# Antibody edits against a bacterial single-stranded DNA-binding protein

This site posed a problem of mixed chemistry: aromatic side chains lay among arginines on the target's strands, beside a loop carrying acidic residues. A binder had to cover greasy surface while accommodating both kinds of charge. The target was a single-stranded DNA-binding protein from Betaproteobacteria, possibly a single domain, and the binder was an antibody Fv. All structures and binding effects described here were computed, and none was measured.

Target: MITALVTGKLAALAQSRSDGPSGRPFVTARLQVRQDAGDFVAVFASAADPAVMRTLLEAEPGATLTLGGELVASVWMPEDGSPVRPSLRLHADQVTVLRPSRRRVRQLREKGEVSS

Starting design: VH: QVQLVQSGAEVKKPGASVKVSCKASGYTFTDHAINWVRQAPGQGLEWMGWINPKEGRTNYAQKVQGRVTMTADTSTSTAYMDLRSLRSDDTAVYYCARPYSTYGLTEGDNEAVWGQGTTVTVSS VL: DIVMTQTPLSLSVTPGQPASISCKSSQSLLNDYYIDLLYWYLQKPGQPPQLLIYEASNRASGVPDRFSGSGSGTDFTLKISRVEAEDVGIYYCMQLRKGLYTFGQGTKVEIK

This is the structural model for those sequences.
């Protein structure tokens, strides 16, 4: 078992899902993670903890998040014809918002809830 | 800045061939597929295929299978689309495109980028 | 083969009014990573297509908040909350499953 903390940008809106057999809710999210060589890798997160789910669903693309949990590594063949990529799946049980998206900051400014 | 710059307009007769170029800049050429899409006058967008520049892998739309060859020159960061046995219904604007991708990109690589288009006219 | 069906094919809108475009696929566009591989493009007159919405619901960089995408699986919707003159053009949905790209027929949006 690999336990990891992963910091990256939320690449797309997190999605609410339901487990077919049990009906239990979970959330899926994709992070774009910068590596030292200037490359990005995708991390595919899932979460079933209610607090983690709420935080992910409230986040917008461009937010910087740290997710903690069990990491599973494999190989991914992108459907768009791109070169083969690593696939990193994270079963997240922890989340921290490090930086909100630029869109979210703009919305707070427009509502008079500006923080500097 | 990511750019795709295409070769100029072509006028061809039926039965001829055309080779359109697409020069990429501002990103790692081998990290993304290049797609070719055409649009006949007054018609919708029609996907023709893609090439993976790293491996030279291609996938062609059935409608043009057997008449098209897509290639890439990684030393010049240039993709090519060669369409043979031209017919009058091949008259179209031909676009190259790098579609949106979130798969392990360098900064700024996540945007969709389209070439300016190349008009190919096939007439007798 | 995945068939993409857009409705309507043509739409005349009074400026400032909402517009809605439907895109339906013959097969699910949701992949094994729970990503809907559905994209919305706008082609303005005389221009190449430009991306509006990626992965069903996410606005591309620089796209105004009046554009929104929704749906999952086979049924997708693009909404424009208030149509402006610069929104005139042809809107395409596009899918990307199993290494194949398929465009919808296009929806022409005009100001009346």
């Amino acid at each position: 078992m690999i336990t990891a903390l992963v910091t990256g940008k939320l690449a797309a809106l997190a999605q609410s899902r339901s487990d077919g057999p049990s009906g239990r809710p979970f959330v899926t999210a994709r992070l774009q993670v910068r590596q030292d060589a200037g490359d990005f890798v995708a991390v595919f997160a899932s979460a079933a903890d209610p607090a983690v789910m709420r935080t992910l669903l409230e986040a917008e693309p461009g937010a910087t998040l740290t997710l903690g949990g069990e990491l599973v590594a494999s190989v991914w063949m992108p459907e768009d014809g791109s070169p083969v990529r690593p696939s990193l799946r994270l079963h997240a049980d922890q989340v921290t918002v490090l930086r909100p998206s630029r869109r979210r900051v703009r919305q707070l400014r427009e509502k008079g809830e500006v923080s500097s | 800045q990511v750019q795709l710059v295409q070769s100029g307009a072509e006028v061809k007769k039926p039965g001829a061939s055309v080779k359109v170029s697409c020069k990429a800049s501002g990103y790692t050429f081998t990290d993304h597929a290049i797609n070719w899409v055409r649009q006949a006058p007054g018609q919708g967008l029609e996907w023709m295929g893609w090439i993976n520049p790293k491996e030279g892998r291609t996938n062609y739309a059935q409608k043009v299978q057997g008449r098209v060859t897509m290639t890439a020159d990684t030393s010049t960061s240039t993709a090519y689309m060669d369409l043979r046995s031209l017919r009058s219904d091949d008259t179209a604007v031909y676009y190259c495109a790098r579609p949106y991708s979130t798969y392990g990109l360098t900064e700024g690589d996540n945007e969709a980028v389209w070439g300016q288009g190349t008009t190919v006219t096939v007439s007798s | 083969d995945i068939v993409m069906t857009q409705t309507p094919l043509s739409l005349s809108v009074t400026p400032g009014q909402p517009a809605s475009i439907s895109c339906k696929s013959s097969q699910s566009l949701l992949n094994d990573y729970y990503i809907d591989l559905l994209y919305w493009y706008l082609q303005k007159p005389g221009q190449p297509p430009q991306l509006l919405i990626y992965e069903a619901s996410n606005r591309a960089s620089g796209v105004p908040d009046r554009f929104s995408g929704s749906g999952s699986g086979t049924d997708f919707t693009l909404k424009i909350s208030r149509v402006e003159a610069e929104d005139v053009g042809i809107y395409y949905c596009m899918q990307l499953r199993k290494g194949l790209y398929t465009f919808g027929q296009g929806t022409k949006v005009e100001i009346k």

Residues were numbered sequentially along each chain, with antibody residues labelled heavy or light. Each candidate was made from, and compared with, the best design so far, called the working design.

## Contacts across the CDR loops

Candidate 1 carried light p.Tyr33Ile. The tyrosine had packed against target Phe44, Trp76 and Arg89 and hydrogen-bonded to target Ser87. Predicted affinity was essentially unchanged. Isoleucine still reached target Phe44 and Arg89, suggesting that partial hydrophobic cover sufficed and the hydroxyl was dispensable.

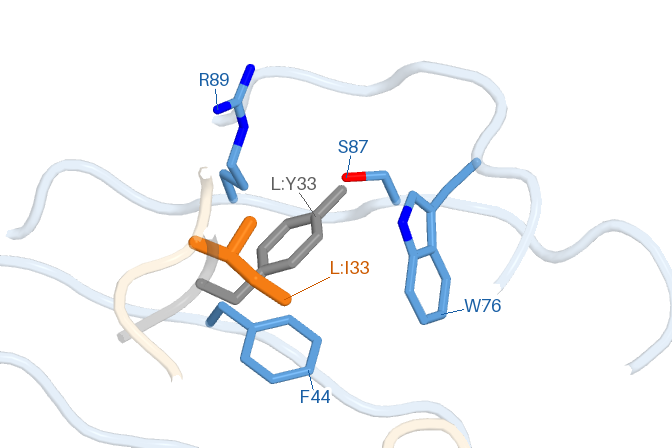
Light p.Tyr33Ile is shown with target Phe44, Trp76, Ser87 and Arg89, with the old side chain gray, the new one orange and target residues blue. These views use one predicted model apiece and draw its polar contacts as dashes; some don't hold up in repeat predictions, and the text doesn't count them.

Candidate 2 combined heavy p.Asp31Ser, heavy p.Asn52Lys and light p.Arg59Gly. Heavy Asp31 had bonded through its backbone to target Arg85, and heavy Asn52 to the backbone of target Gly81; light Arg59 had no stable partner. Predicted affinity fell, and the complex could not be modelled reliably. A long lysine may have fitted poorly against the target loop, but no edit could be singled out.

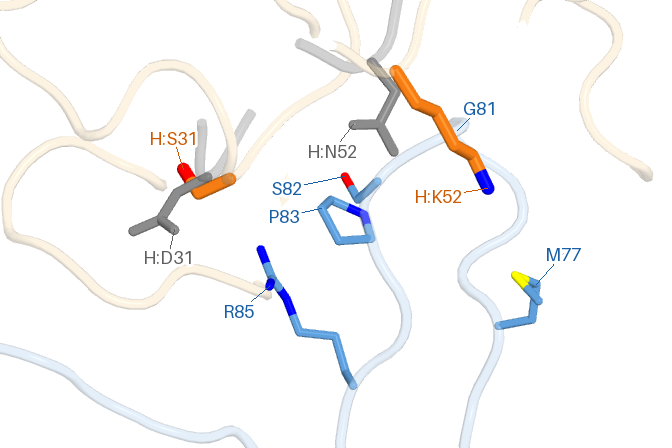
Heavy p.Asn52Lys and p.Asp31Ser are shown near target Gly81, Ser82, Pro83 and Arg85.

In candidate 3, heavy p.Thr102Lys and p.Gly104Met replaced a threonine resting on target Arg30 and a glycine grazing target Phe40. Predicted affinity held steady. The lysine reached target Trp76, the methionine made only glancing contact, and backbone hydrogen bonds to target Phe40 and Glu79 disappeared, so added bulk apparently bought nothing overall.

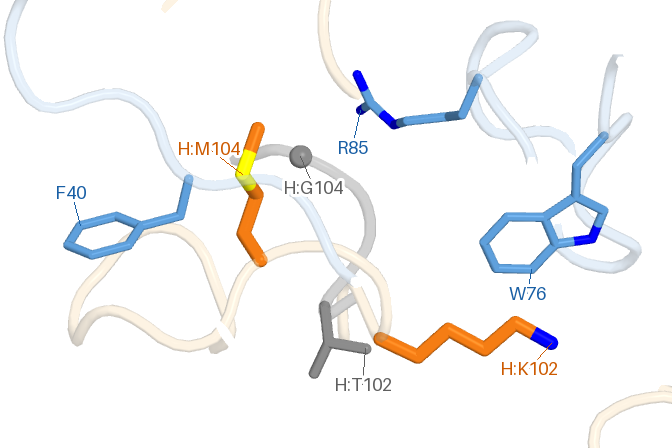
Heavy p.Gly104Met and p.Thr102Lys are shown with target Phe40, Trp76 and Arg85, the old binder superimposed on the new pose.

Candidate 4 introduced light p.Asp36Asn, p.Tyr54Thr and p.Asn58Ile. The aspartate had brushed target Arg17, the tyrosine had bonded to the backbone of target Ala11, and the asparagine had touched target Ala12 and bonded to the Leu13 backbone. Predicted affinity barely moved. None of the replacements kept a stable contact, implying that this edge contributed little.

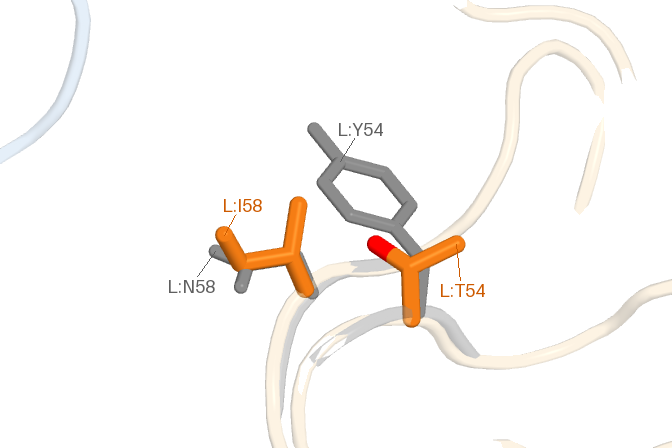
Light p.Asn58Ile and p.Tyr54Thr are shown with the old binder superimposed on the new pose and no target residue near enough to draw.

## Heavy CDR3 along the target strands

Candidate 5 brought together heavy p.Thr30Asp, p.Leu105Val and p.Thr106His. Heavy Thr30 had grazed target Pro83, heavy Leu105 had paired backbone to backbone with target Phe40, and heavy Thr106 had skimmed target Asp39 and Phe40. Predicted affinity rose, and this became the working design. Valine kept the pairing and packed against target Asp39 and Arg85, while the other replacements stayed peripheral. A β-branched residue may have suited the strand-like pairing, although credit belonged to the set.

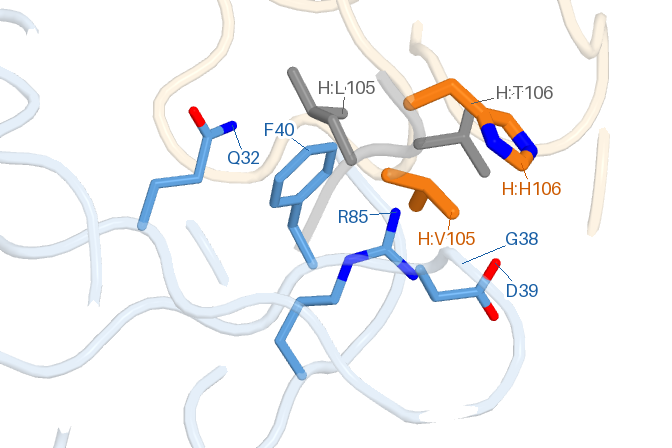
Heavy p.Leu105Val and p.Thr106His are shown with target Gly38, Asp39, Phe40 and Arg85.

Heavy p.Tyr103Trp, in candidate 6, enlarged a ring lying against target Phe44, Trp76, Pro78 and Arg85. There was no clear change in predicted affinity. Tryptophan added contact with target Ala42 and a backbone hydrogen bond to target Arg85; why these brought no gain was unclear.

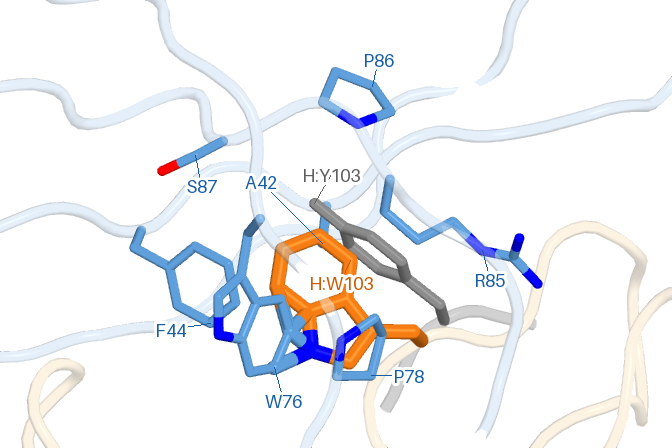
Heavy p.Tyr103Trp is shown among target Ala42, Phe44, Trp76, Pro78 and Arg85.

Candidate 7 removed that tyrosine ring with heavy p.Tyr103Ser, while heavy p.Val105Leu restored leucine beside target Asp39, Phe40 and Arg85. Predicted affinity stayed level. Serine lost target Phe44 and Pro78 but hydrogen-bonded to target Arg85, perhaps compensating. Leucine kept the backbone pairing, which cautioned against crediting valine alone for the earlier rise.

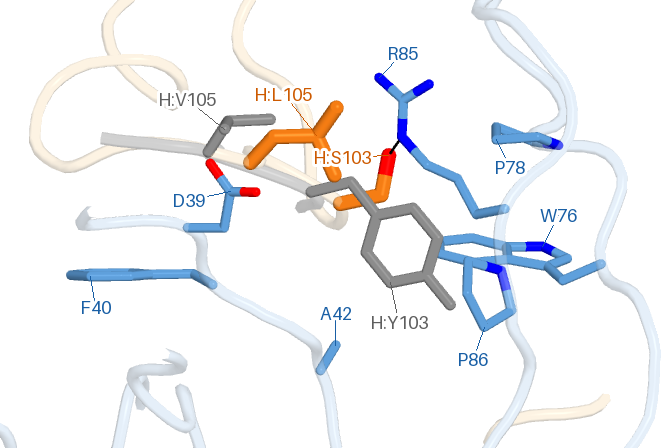
Heavy p.Tyr103Ser and p.Val105Leu are shown with target Asp39, Phe40, Trp76, Pro78 and Arg85.

Candidate 8 comprised heavy p.Tyr103Phe, heavy p.Gly104Tyr and light p.Tyr34Phe. These altered the same ring, the glycine near target Phe40, and a tyrosine touching target Arg17, Phe26 and Thr28. Again, predicted affinity was comparable. Heavy Phe103 traded target Pro78 for Ala42, heavy Tyr104 packed against target Gln32 and Phe40, and light Phe34 kept its contacts. Neither removed hydroxyl seemed essential.

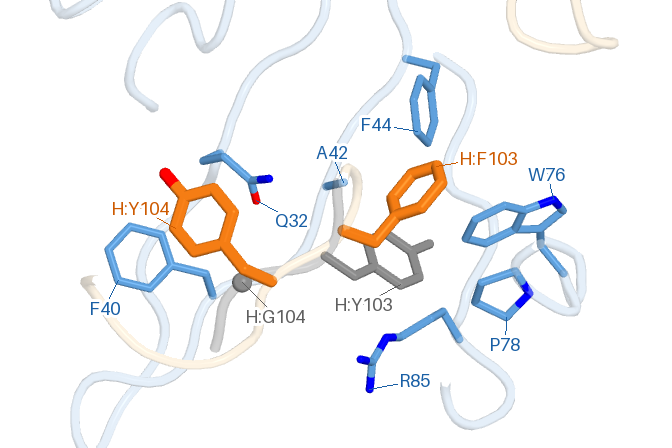
Heavy p.Tyr103Phe and p.Gly104Tyr are shown with target Gln32, Phe40, Ala42, Phe44 and Trp76.

## The aromatic patch

Candidate 9 paired light p.Asp32Tyr with p.Tyr33Phe. The aspartate had only brushed target Arg89, whereas the tyrosine had covered target Phe44, Trp76 and Arg89 and bonded to Ser87. The pair raised predicted affinity and was carried forward. Light Tyr32 packed against target Trp76 and Arg89 and hydrogen-bonded to the arginine; light Phe33 retained its packing without the bond. Aromatic rings pack well against both indole and guanidinium groups, plausibly explaining the gain, though the edits were not separated.

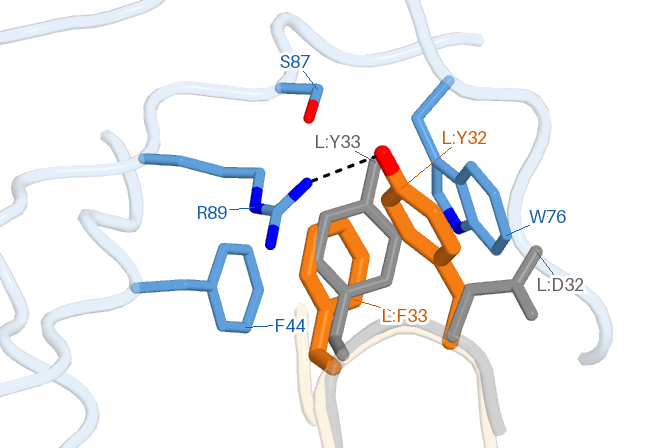
Light p.Tyr33Phe and p.Asp32Tyr are shown with target Phe44, Trp76, Ser87 and Arg89.

Candidate 10 carried heavy p.Thr102Tyr, heavy p.Val105Leu and light p.Lys98Arg. The threonine had packed and bonded with target Arg30, the valine had engaged target Phe40 and Arg85, and the lysine's backbone had bonded to target Glu79. Predicted affinity remained similar. The tyrosine lay against target Phe44 and Trp76 instead, apparently an even exchange. The other positions kept their contacts, consistent with hydrogen bonds that relied on backbone atoms.

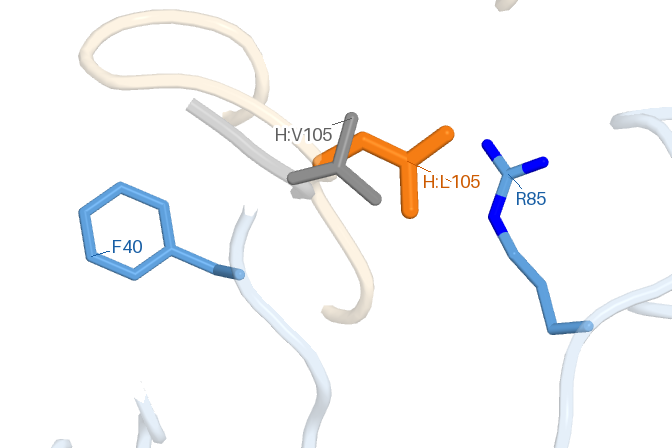
Heavy p.Val105Leu is shown with target Phe40 and Arg85.

Candidate 11 revisited heavy p.Tyr103Trp, the tyrosine now touching target Phe44, Trp76 and Pro78 and bonding through its backbone to Arg85. This time predicted affinity rose, and the edit joined the working design. Tryptophan kept those contacts and also packed against target Arg85, while heavy Ser101 gained a bond to target Ser82. Given candidate 6, the benefit probably depended on the new light-chain rings sharing this patch.

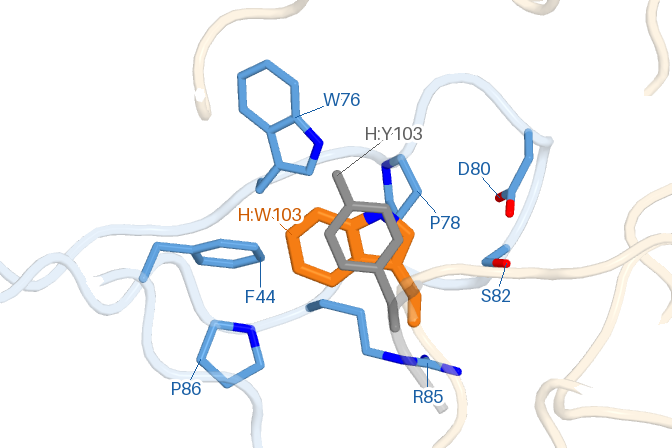
Heavy p.Tyr103Trp is shown with target Phe44, Trp76, Pro78, Ser82 and Arg85.

## Around target Arg30 and Arg89

Candidate 12 combined heavy p.Asp30Lys, light p.Phe33Lys and light p.Glu55Asp. The aspartate had grazed target Pro83, the phenylalanine had covered target Phe44, Trp76, Ser87 and Arg89, and the glutamate had formed a salt bridge with target Arg30. Predicted affinity fell sharply. Light Asp55 kept the bridge, but light Lys33 lost target Arg89, and heavy Ser101 lost its bonds to target Asp80 and Ser82. Positive charge beside an arginine was one possible cause, and the shorter acid another.

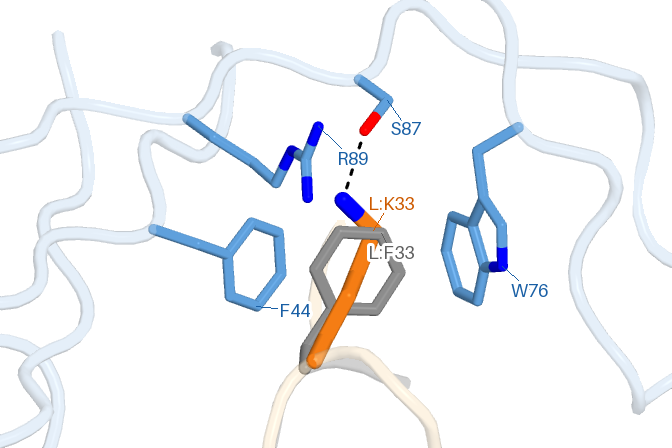
Light p.Phe33Lys is shown with target Phe44, Trp76, Ser87 and Arg89.

In candidate 13, light p.Glu55Lys alone reversed the charge facing target Arg30. A large fall in predicted affinity followed. Lysine found no stable partner, and heavy-chain contacts with target Asp80, Pro83 and Arg85 were lost, suggesting that the glutamate had helped position the whole Fv.

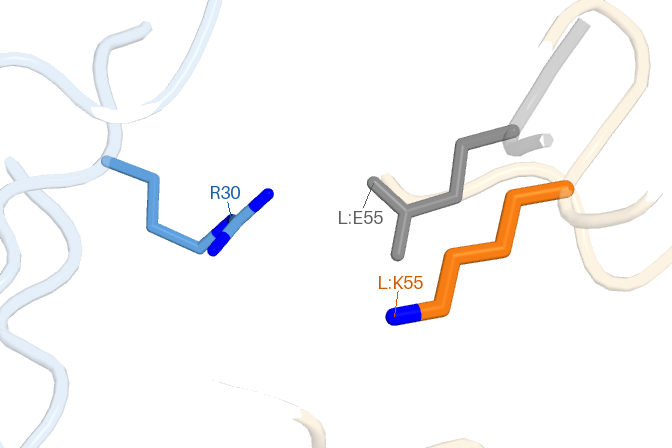
Light p.Glu55Lys is shown with target Arg30.

Candidate 14 contained heavy p.Tyr100His, light p.Phe33Leu and light p.Glu55Gln. The tyrosine had hydrogen-bonded to target Arg30, the glutamate's salt-bridge partner, and the phenylalanine had covered the aromatic patch. Predicted affinity fell steeply. Histidine merely grazed target Asp80, glutamine offered Arg30 only a neutral hydrogen bond, and leucine kept most of its packing. Since isoleucine had been tolerated at light 33, weakened engagement of target Arg30 seemed the likelier explanation.

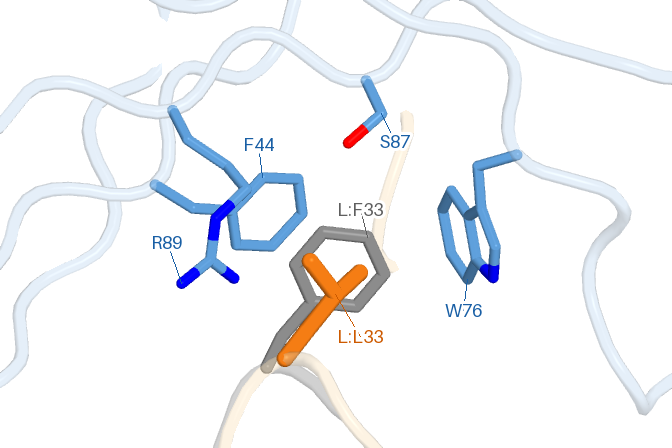
Light p.Phe33Leu is shown with target Phe44, Trp76, Ser87 and Arg89.

Candidate 15 introduced light p.Tyr32Phe and p.Leu37Val. The tyrosine had packed against target Trp76 and Arg89, bonding to the latter, and the leucine had brushed target Glu79. Predicted affinity was little altered. Phenylalanine kept the packing and valine had no stable partner, so the ring at light 32 probably mattered more than its hydroxyl.

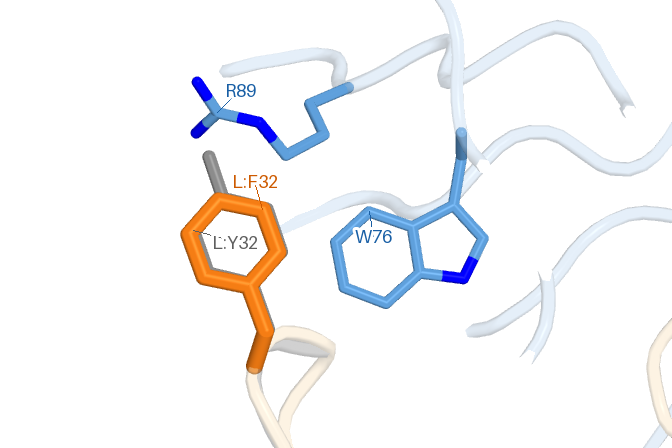
Light p.Tyr32Phe is shown with target Trp76 and Arg89.

## The assembled interface

Candidate 11 was the best design overall, with a confidently modelled interface and predicted affinity far above the starting design's. It carried heavy p.Thr30Asp, p.Tyr103Trp, p.Leu105Val and p.Thr106His, with light p.Asp32Tyr and p.Tyr33Phe.

Final design: VH: QVQLVQSGAEVKKPGASVKVSCKASGYTFDDHAINWVRQAPGQGLEWMGWINPKEGRTNYAQKVQGRVTMTADTSTSTAYMDLRSLRSDDTAVYYCARPYSTWGVHEGDNEAVWGQGTTVTVSS VL: DIVMTQTPLSLSVTPGQPASISCKSSQSLLNYFYIDLLYWYLQKPGQPPQLLIYEASNRASGVPDRFSGSGSGTDFTLKISRVEAEDVGIYYCMQLRKGLYTFGQGTKVEIK

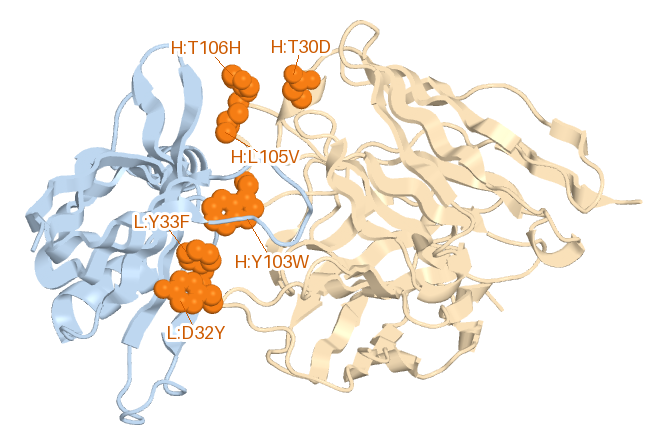
The whole final complex is shown with the target pale blue, the binder pale orange and side chains differing from the start as orange spheres.

The predictions favored hydrophobic cover over target Phe44, Trp76 and Arg89: an aromatic ring at light 32, a nonpolar side chain at light 33 and, with those rings present, tryptophan at heavy 103. They also favored glutamate at light 55 facing target Arg30, with heavy Tyr100 alongside. Heavy 105 accepted valine or leucine while pairing with the target Phe40 backbone, and the edge near target Ala11 tolerated lost contacts.

The clearest thing to avoid was positive charge at light 55. Shortening or neutralizing that glutamate, and placing lysine at light 33 or heavy 52, also accompanied falls in predicted affinity, though only in combination with other edits.